Tuning a nanobody against tRNA pseudouridine synthase A

The starting design was a 116-residue nanobody that sat across a patch of strands and loops on tRNA pseudouridine synthase A from Chloroflexota. All structures and binding effects here are model predictions, and experiments might show something different.

Target sequence: MRNIALLLAYDGTDFIGSQLQNQGRSIQGALEAAWEELTQERRRFTLAGRTDAGVHAHGQVANVRGMTRHPLTTVVRGMNALLPADVRILAAREVDAEFHARYSATRREYRYLLDVEPVALPTLRQLTLHVEGRLDVAAMTVALPLLEGTHDFAAFTVQSPQQKSTVRTIYVAHVSEVELFGRRLIAIDLAANAFLQHMVRVIVGTMLQVGRGRMTAVQLQHVLEGRERKAAGRTAPAHGLTLTAVRYPSTLLCWDDV

Starting nanobody: EVQLQASGGGLVQAGGSLRLSCAASRSNFRYYDAGWYRQAPGKQRELVASIDNIGIKTYPDSVKGRFAISRDNAENTVYLQMNSLKPEDTAVYYCNTRLPGSRDFWGQGTQVTVSS

In silico complex, binder last:
């Protein structure tokens, strides 16, 4: 029995999310179908992080346990030949039998991109959220780091009956100006031990209220302390969000050795 | 393991220009994020420019407008064009690369010295 970790990228636009469901295209479903065709094994894939419908990834991680004798280079090439064009394997590693893509991970990183130019660029519409009107980026830059550290993030999630804790640790909460093809974009970067359902998108939606002058940094602190979802902003659209990295202890998984 | 070869440093007069390059030995360079950092004596290493695998670039304010990062995926090379150099730009410059979620790989540094 082999345990294989896969580094994934995908355009989430036409997917109903990462998790397998009864109908519709999911990342997990695409991986499992390609695996079965390549290896003649029906296996379940485990993904490190659930991504909502329309959310992209540049650095999602999955693992699969199987009996295939294919070399890892054949796994990468074979999977990519069978996967739809909107999902790609970037790397593969053999990992210990106990490795679990979700539970072995120590950190997830997301980037949300805002297009702040007066006229939207159509070729970026599925990667960015176009923001009409003036956005006070300086106010957002001051406010967002207030979310760093260990807090109860109940205000920034859709609470599930199955979810026992809303306490999470954000390591990085940062606003920056970035450039793509000469175009200025605003990036909101979040890194945490894990994120709650919709958490990143609710944080971004709340930052848009800050940027539009509808919430101060003091009010943001009160939203965090008050723990009520209704006090936070609307959930930002999925298409602006990309899962950029999932990190593991180097003794468990390191992509750098290939 | 990715092997990085940084070059292009040297001595230049204030106001001048230099172009640094960093060649990677691996054929999958197009999937890697890349960056340039610098370290002056007695100071911490600081980001100078970064470019991700789809071309998104980031610059700190200290170099914005003067420095430009670029990549050539066919040649597995990342560049840093440094214009309007100032004596405070004097440092050892390091390039790095990484796959998403991996640790950074660092090249050997190249000395840049800007004379007054």
């Amino acid at each position: 029995m082999r345990n294989i970790a896969l580094l994934l990228a995908y355009d989430g636009t036409d997917f109903i999310g990462s998790q397998l469901q009864n109908q519709g295209r999911s990342i997990q479903g695409a991986l499992e179908a390609a695996w079965e065709e390549l290896t003649q094994e029906r296996r379940r894939f485990t993904l490190a992080g659930r991504t909502d419908a329309g959310v992209h990834a540049h650095g999602q991680v999955a693992n699969v346990r199987g009996m295939t004798r294919h070399p890892l280079t054949t796994v990468v090439r074979g999977m990519n030949a069978l996967l739809p064009a909107d999902v790609r394997i970037l790397a593969a590693r053999e990992v210990d039998a106990e490795f679990h893509a979700r539970y072995s991970a120590t950190r997830r990183e997301y980037r949300y991109l805002l297009d702040v130019e007066p006229v939207a660029l159509p070729t970026l519409r599925q990667l960015t959220l176009h923001v009409e009107g003036r956005l006070d980026v300086a106010a957002m830059t001051v406010a967002l780091p207030l979310l760093e550290g260990t807090h109860d993030f109940a205000a920034f999630t859709v609470q599930s009956p199955q979810q026992k804790s809303t306490v999470r640790t954000i390591y990085v909460a940062h606003v920056s100006e970035v450039e793509l093809f000469g175009r200025r974009l605003i990036a909101i970067d979040l890194a945490a031990n894990a994120f709650l359902q919709h958490m990143v998108r609710v944080i971004v939606g709340t930052m848009l209220q800050v940027g539009r002058g509808r919430m101060t940094a003091v009010q943001l602190q009160h939203v965090l302390e008050g723990r009520e979802r209704k006090a936070a902003g609307r959930t930002a659209p999925a298409h602006g969000l990309t899962l950029t990295a999932v990190r593991y202890p180097s003794t468990l998984l390191c992509w750098d050795d290939v | 393991e990715v092997q990085l070869q940084a070059s292009g440093g040297g001595l230049v007069q204030a106001g001048g220009s230099l172009r640094l390059s960093c060649a990677a030995s691996r054929s999958n360079f197009r999937y890697y994020d890349a960056g340039w950092y610098r370290q002056a004596p007695g100071k911490q290493r600081e980001l100078v420019a970064s470019i991700d695998n789809i071309g998104i670039k980031t610059y700190p304010d200290s170099v914005k407008g003067r420095f430009a990062i670029s990549r050539d995926n066919a040649e597995n090379t990342v560049y840093l064009q440094m214009n309007s150099l100032k004596p405070e730009d004097t440092a050892v410059y390091y390039c790095n690369t990484r796959l998403p979620g991996s640790r950074d790989f660092w090249g050997q540094g190249t000395q840049v010295t800007v004379s007054s």

Residues are numbered sequentially along each chain, not by an antibody scheme. In CDR1, Y31 rested on target L90. In CDR2, I54 met target H58, I56 lay against target L113, V178 and L180, and K57 formed a backbone-to-backbone hydrogen bond with target E179. CDR3 reached the target's R247, W255 and D256.

The first step was Y31→I + P100→G. Y31 had leaned on target L90, while P100 in CDR3 grazed target L7, H58, G59, T244, A245 and W255. The predicted interface was less stable, and the starting design remained the current lead. The variant could not be placed reliably. Glycine may have loosened the loop, but neither substitution was tested alone.

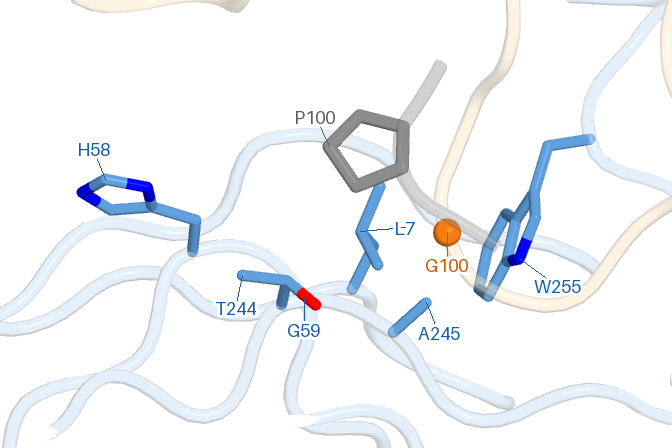
P100→G beside target L7, H58, G59, T244, A245 and W255, with the old side chain in gray, the new residue in orange and the target in blue. Here and below, any dashes link polar atoms that lie close in one sampled model; the text counts only contacts that most of the models share.

Next came Y31→N + Y32→W in CDR1, where only Y31 had a steady partner, target L90. The binder showed a predicted gain in affinity, and both substitutions were carried forward. Neither new residue touched the target consistently, though binder R103 gained a salt bridge to target D256. Any benefit was probably indirect.

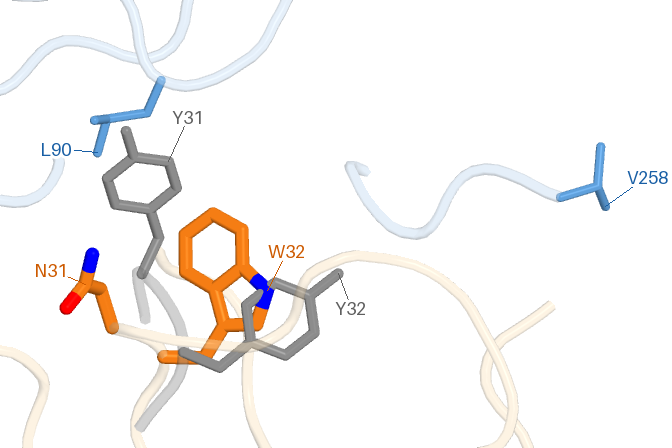
Y31→N + Y32→W with target L90 and V258.

G55→K put a long, charged side chain on a CDR2 glycine that skimmed target E179 and L180. Binding was expected to be weaker than the current lead's. Lysine made the same faint contacts and no salt bridge to target E179, so it may have cost glycine's backbone freedom for nothing in return.

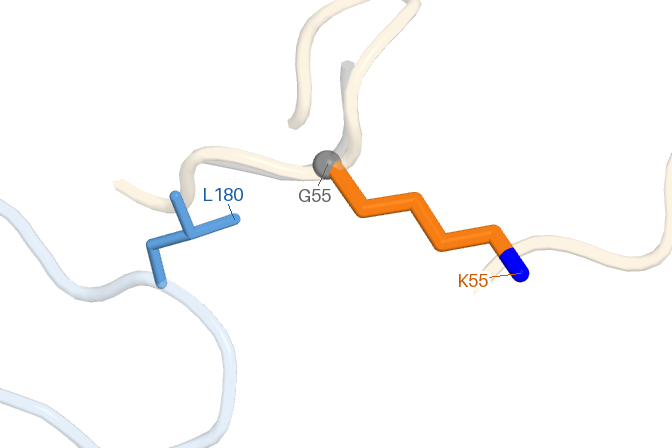
G55→K beside target L180.

The following step combined T58→I + R98→W + G101→Q. Binder T58 had rested on target V178, R98 sat near the like-charged target R247, and G101 brushed target A245, V246, R247 and W255. The computed binding verdict was strongly unfavorable. No dependable placement emerged. Bulkier residues might have crowded CDR3, though the three effects could not be separated.

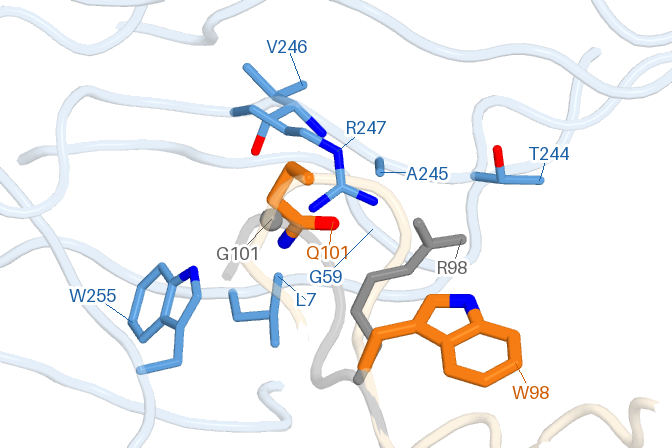
R98→W + G101→Q overlaid on the earlier design's pose, with target L7, G59, T244 to R247 and W255.

R98→N, on its own, removed the binder's positive charge near target R247. The modelled interface was far less stable than the current lead's. The binder's position became uncertain, leaving no contacts to explain why relieving an apparent repulsion went so badly.

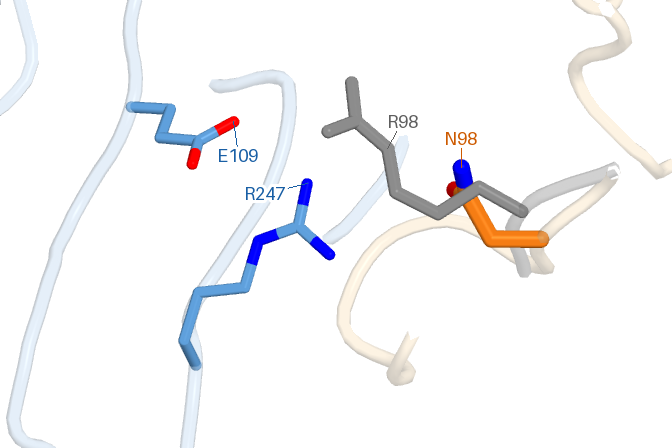
R98→N with target E109 and R247.

P100→D + F105→W changed the proline lying lightly against target L7, H58, G59, T244 and W255, and the phenylalanine resting on target D256. The prediction was a large loss in affinity. There was no trustworthy pose to inspect. Burying aspartate near leucine and tryptophan could be costly, but F105→W may have contributed too.

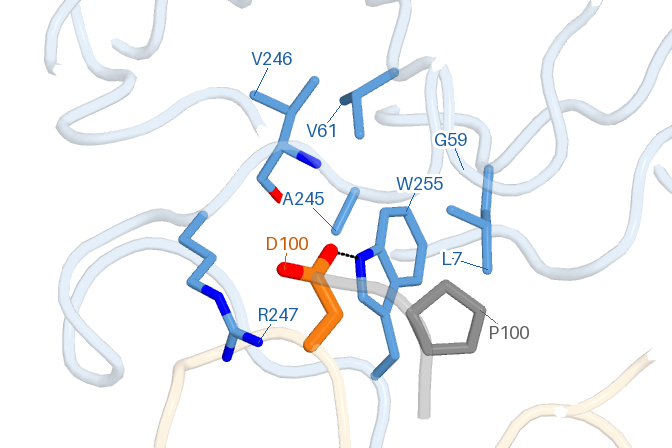
P100→D among target L7, G59, V61, A245 to R247 and W255.

D52→A trimmed a CDR2 aspartate that only just reached target R111. Expected binding was much weaker than the current lead's, and the variant found no clear position. The aspartate may have offered a favorable charge near that arginine, or helped hold its own loop in shape.

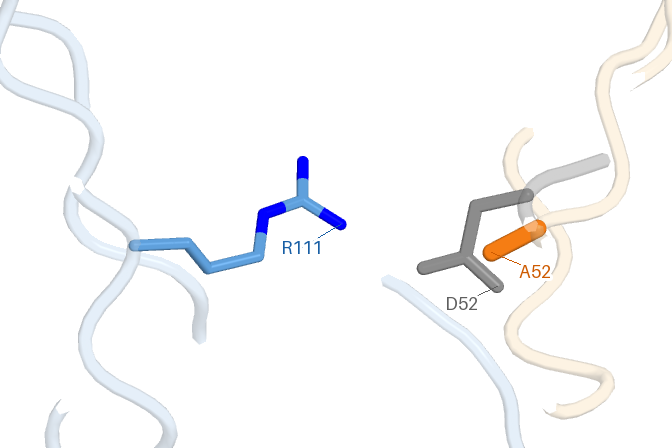
D52→A beside target R111.

R26→W + I54→V + L99→I spanned all three loops. R26 had lain against target V258 and hydrogen-bonded to its backbone, I54 met target H58 and L127, and L99 met target W255. The predicted verdict on binding was heavily unfavorable. With no reliable pose, disrupted hydrophobic packing was only a guess at the cause.

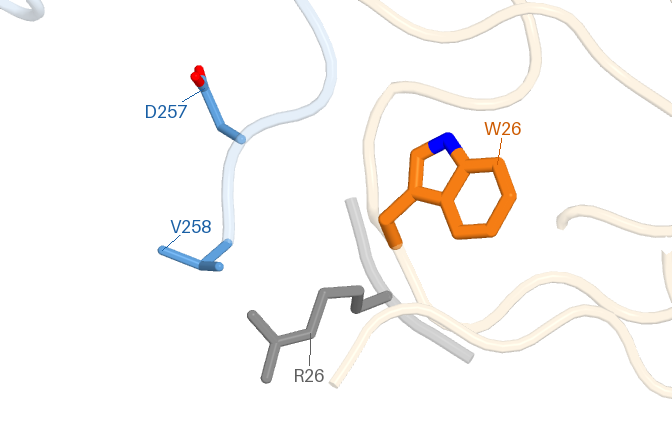
R26→W overlaid on the earlier design's pose, with target D257 and V258.

N53→L replaced a CDR2 asparagine that grazed target H58. The interface was predicted to be more stable, and this variant became the current lead. Leucine now packed against that histidine, suggesting that a medium-sized nonpolar side chain covered the ring better than a polar amide.

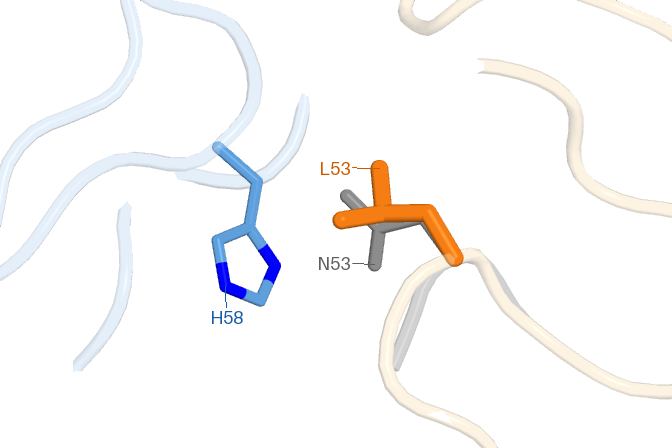
N53→L beside target H58.

Then came T58→M + P100→K. The threonine had sat on target V178, and the proline made glancing contacts around target L7, H58 and W255. Computed affinity was level with the current lead's, so neither substitution was kept. Methionine still met target V178, and lysine lay against target L7, presumably through its hydrocarbon stem. Binder S102 traded its hydrogen bond with target R247 for one to the backbone of target W255. Gains and losses may have cancelled.

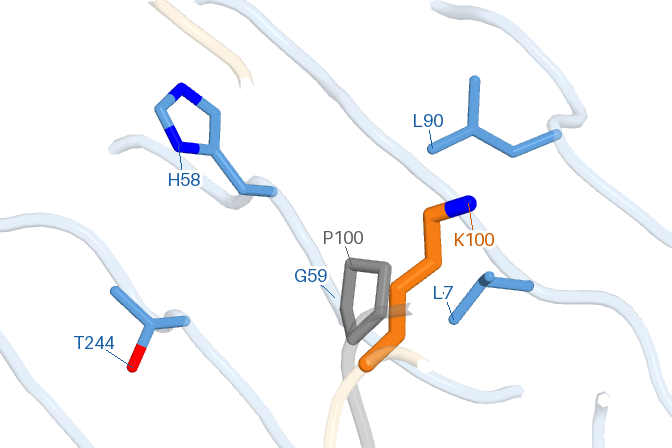
P100→K among target L7, H58, G59, L90 and T244.

In R26→I + W32→Y + S102→G, the outgoing arginine had by now only brushed target V258, the tryptophan had no steady partner, and the serine made a backbone hydrogen bond to target R247. Binding was expected to be stronger than the current lead's, and all three were carried forward. G102 merely skimmed target R247 and W255, but binder N31 settled onto target L90 and binder R103 onto target C254. A small reseating of the loops could explain the gain, with no single substitution clearly responsible.

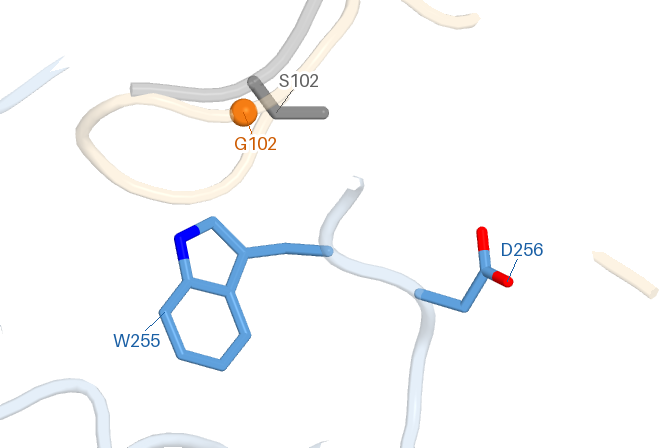
S102→G with target W255 and D256.

I56→L + T58→I altered two CDR2 residues that shared target V178, with I56 also covering target L113 and L180. The modelled binding verdict was neutral, and the current lead stood. L56 exchanged target L180 for R111, binder I54 picked up target L180, and I58 stayed on target V178. The hydrophobic patch apparently remained about as well covered.

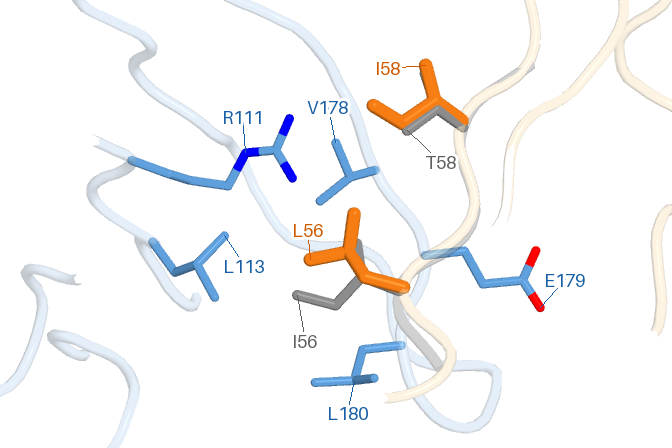
I56→L + T58→I with target R111, L113, V178, E179 and L180.

Another step tried Y32→W + I56→L + R98→G. Y32 had no lasting contact, I56 covered target L113, V178 and L180, and R98 lay near target R247. The predicted interface was about as stable as before, and nothing was kept. L56 lost target L180, W32 and G98 made no steady contact, and binder K64 gained a salt bridge to target E177. In this combination, at least, R98 seemed dispensable.

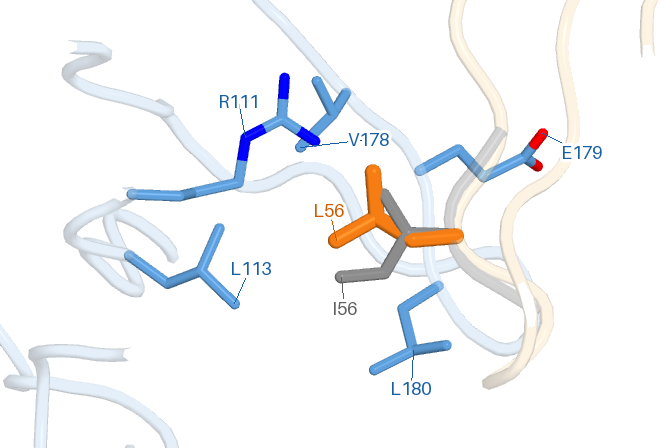
I56→L with target R111, L113, V178, E179 and L180.

I56→L + G102→A revisited the isoleucine on that hydrophobic patch and added a methyl group to the glycine skimming target R247 and W255. The binder showed a large predicted loss in affinity. A102 pressed on target W255 and made a backbone hydrogen bond to target R247, and binder K64 again paired with target E177. However, L56 lost target L180 and binder R103 left target C254. Since I56→L had appeared in two neutral variants, alanine shifting CDR3 was the likelier cause, though it was never isolated.

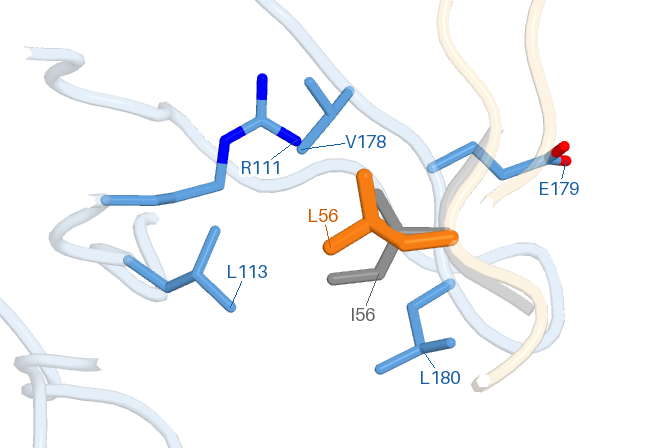
I56→L beside target R111, L113, V178, E179 and L180.

L53→W enlarged the leucine resting on target H58. Binding was expected to be weaker than the current lead's. Tryptophan reached target A9, H58 and L90 and hydrogen-bonded to the histidine, but binder I56 came off target L113. The big ring may have won its local contacts by displacing the rest of CDR2.

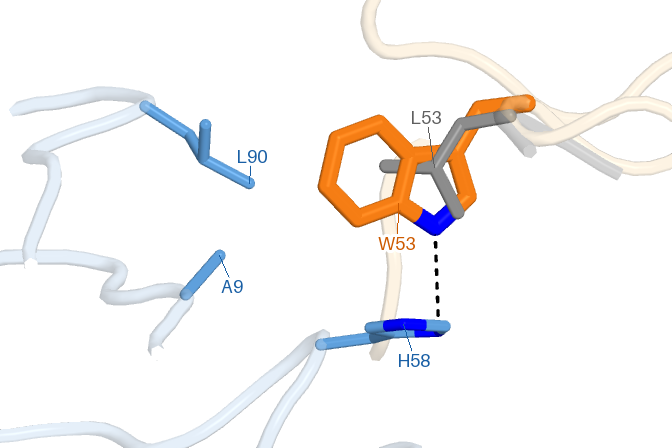
L53→W with target A9, H58 and L90.

S27→A + L53→D + I54→V changed a CDR1 serine with no steady partner and two residues on target H58, of which I54 also met target L127. The computed verdict was sharply unfavorable, and the binder could not be positioned with confidence. Adding a charge and shortening its neighbor plausibly stripped nonpolar cover from the histidine.

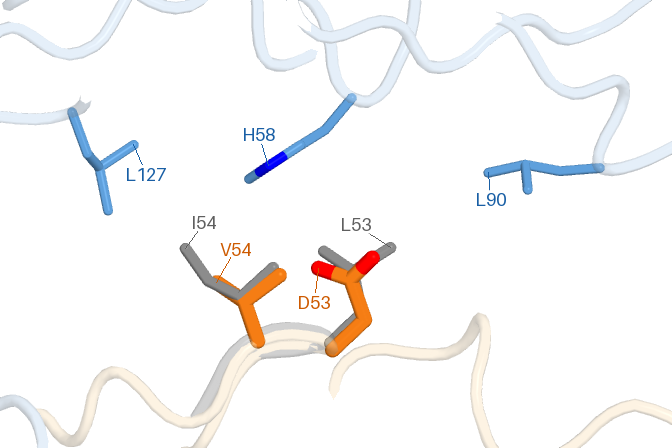
L53→D + I54→V overlaid on the earlier design's pose, with target H58, L90 and L127.

In I26→R + G55→L + T58→I, the isoleucine had no regular contact, the glycine grazed target E179 and L180, and the threonine sat on target V178. The modelled interface was much less stable. R26 found no steady partner, L55 reached target F181, I58 kept target V178, and binder K64 bridged to target E177. These contacts did not explain the loss, although the earlier G55→K result cast suspicion on replacing the glycine.

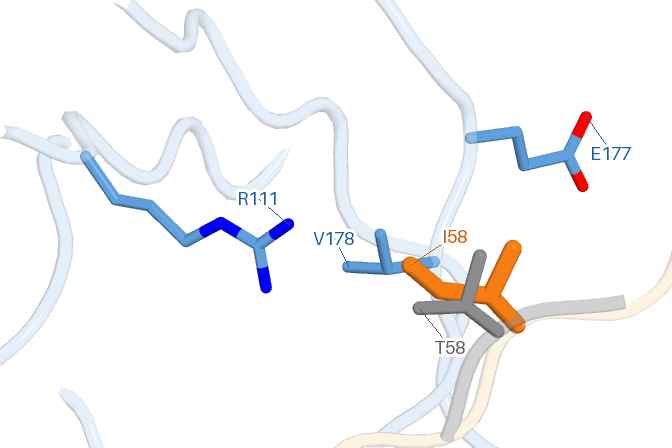
T58→I with target R111, E177 and V178.

The best design overall carried R26→I + Y31→N + N53→L + S102→G, with position 32 back at tyrosine. Its interface was modelled with confidence, and its predicted binding was far better than the starting design's.

Final nanobody: EVQLQASGGGLVQAGGSLRLSCAASISNFRNYDAGWYRQAPGKQRELVASIDLIGIKTYPDSVKGRFAISRDNAENTVYLQMNSLKPEDTAVYYCNTRLPGGRDFWGQGTQVTVSS

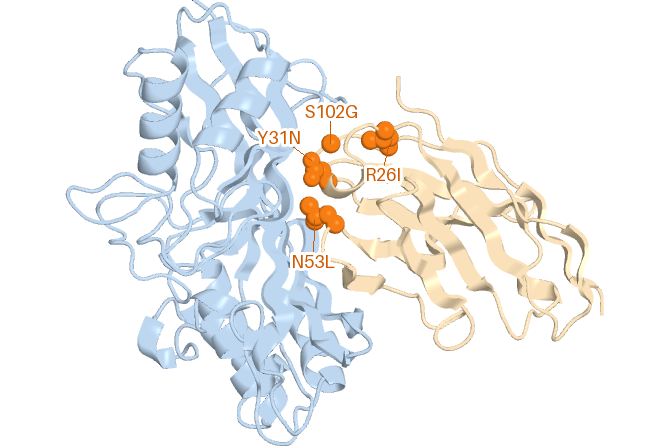
The final complex, with the target in pale blue, the binder in pale orange and side chains that differ from the start as orange spheres.

Against this target, the predictions favored a CDR2 with medium-sized hydrophobic side chains: L53 and I54 on target H58, I54 also on target L127, and I56 across target L113, V178 and L180. Beside them, K57 paired its backbone with target E179 and T58 rested on target V178. Leucine at binder position 56, and methionine or isoleucine at 58, brought no gain in the combinations tried. In CDR1, the modest N31 was enough to reach target L90.

In CDR3, they favored nonpolar L99 on target L7 and W255, P100 on target H58, and a positive R103 lying on target C254 and pairing with target D256. Glycine at binder position 102 seemed to suit that arrangement, though it never arrived alone.

The predictions argued against replacing binder G55, trimming D52 to alanine or enlarging L53 to tryptophan, and less certainly against aspartate at binder positions 53 and 100. Binder R98 called for care despite its like-charged neighbor, since asparagine there was very costly while glycine was tolerated in a later combination. Extra contacts alone were a poor guide, as several variants gained them and still lost predicted affinity.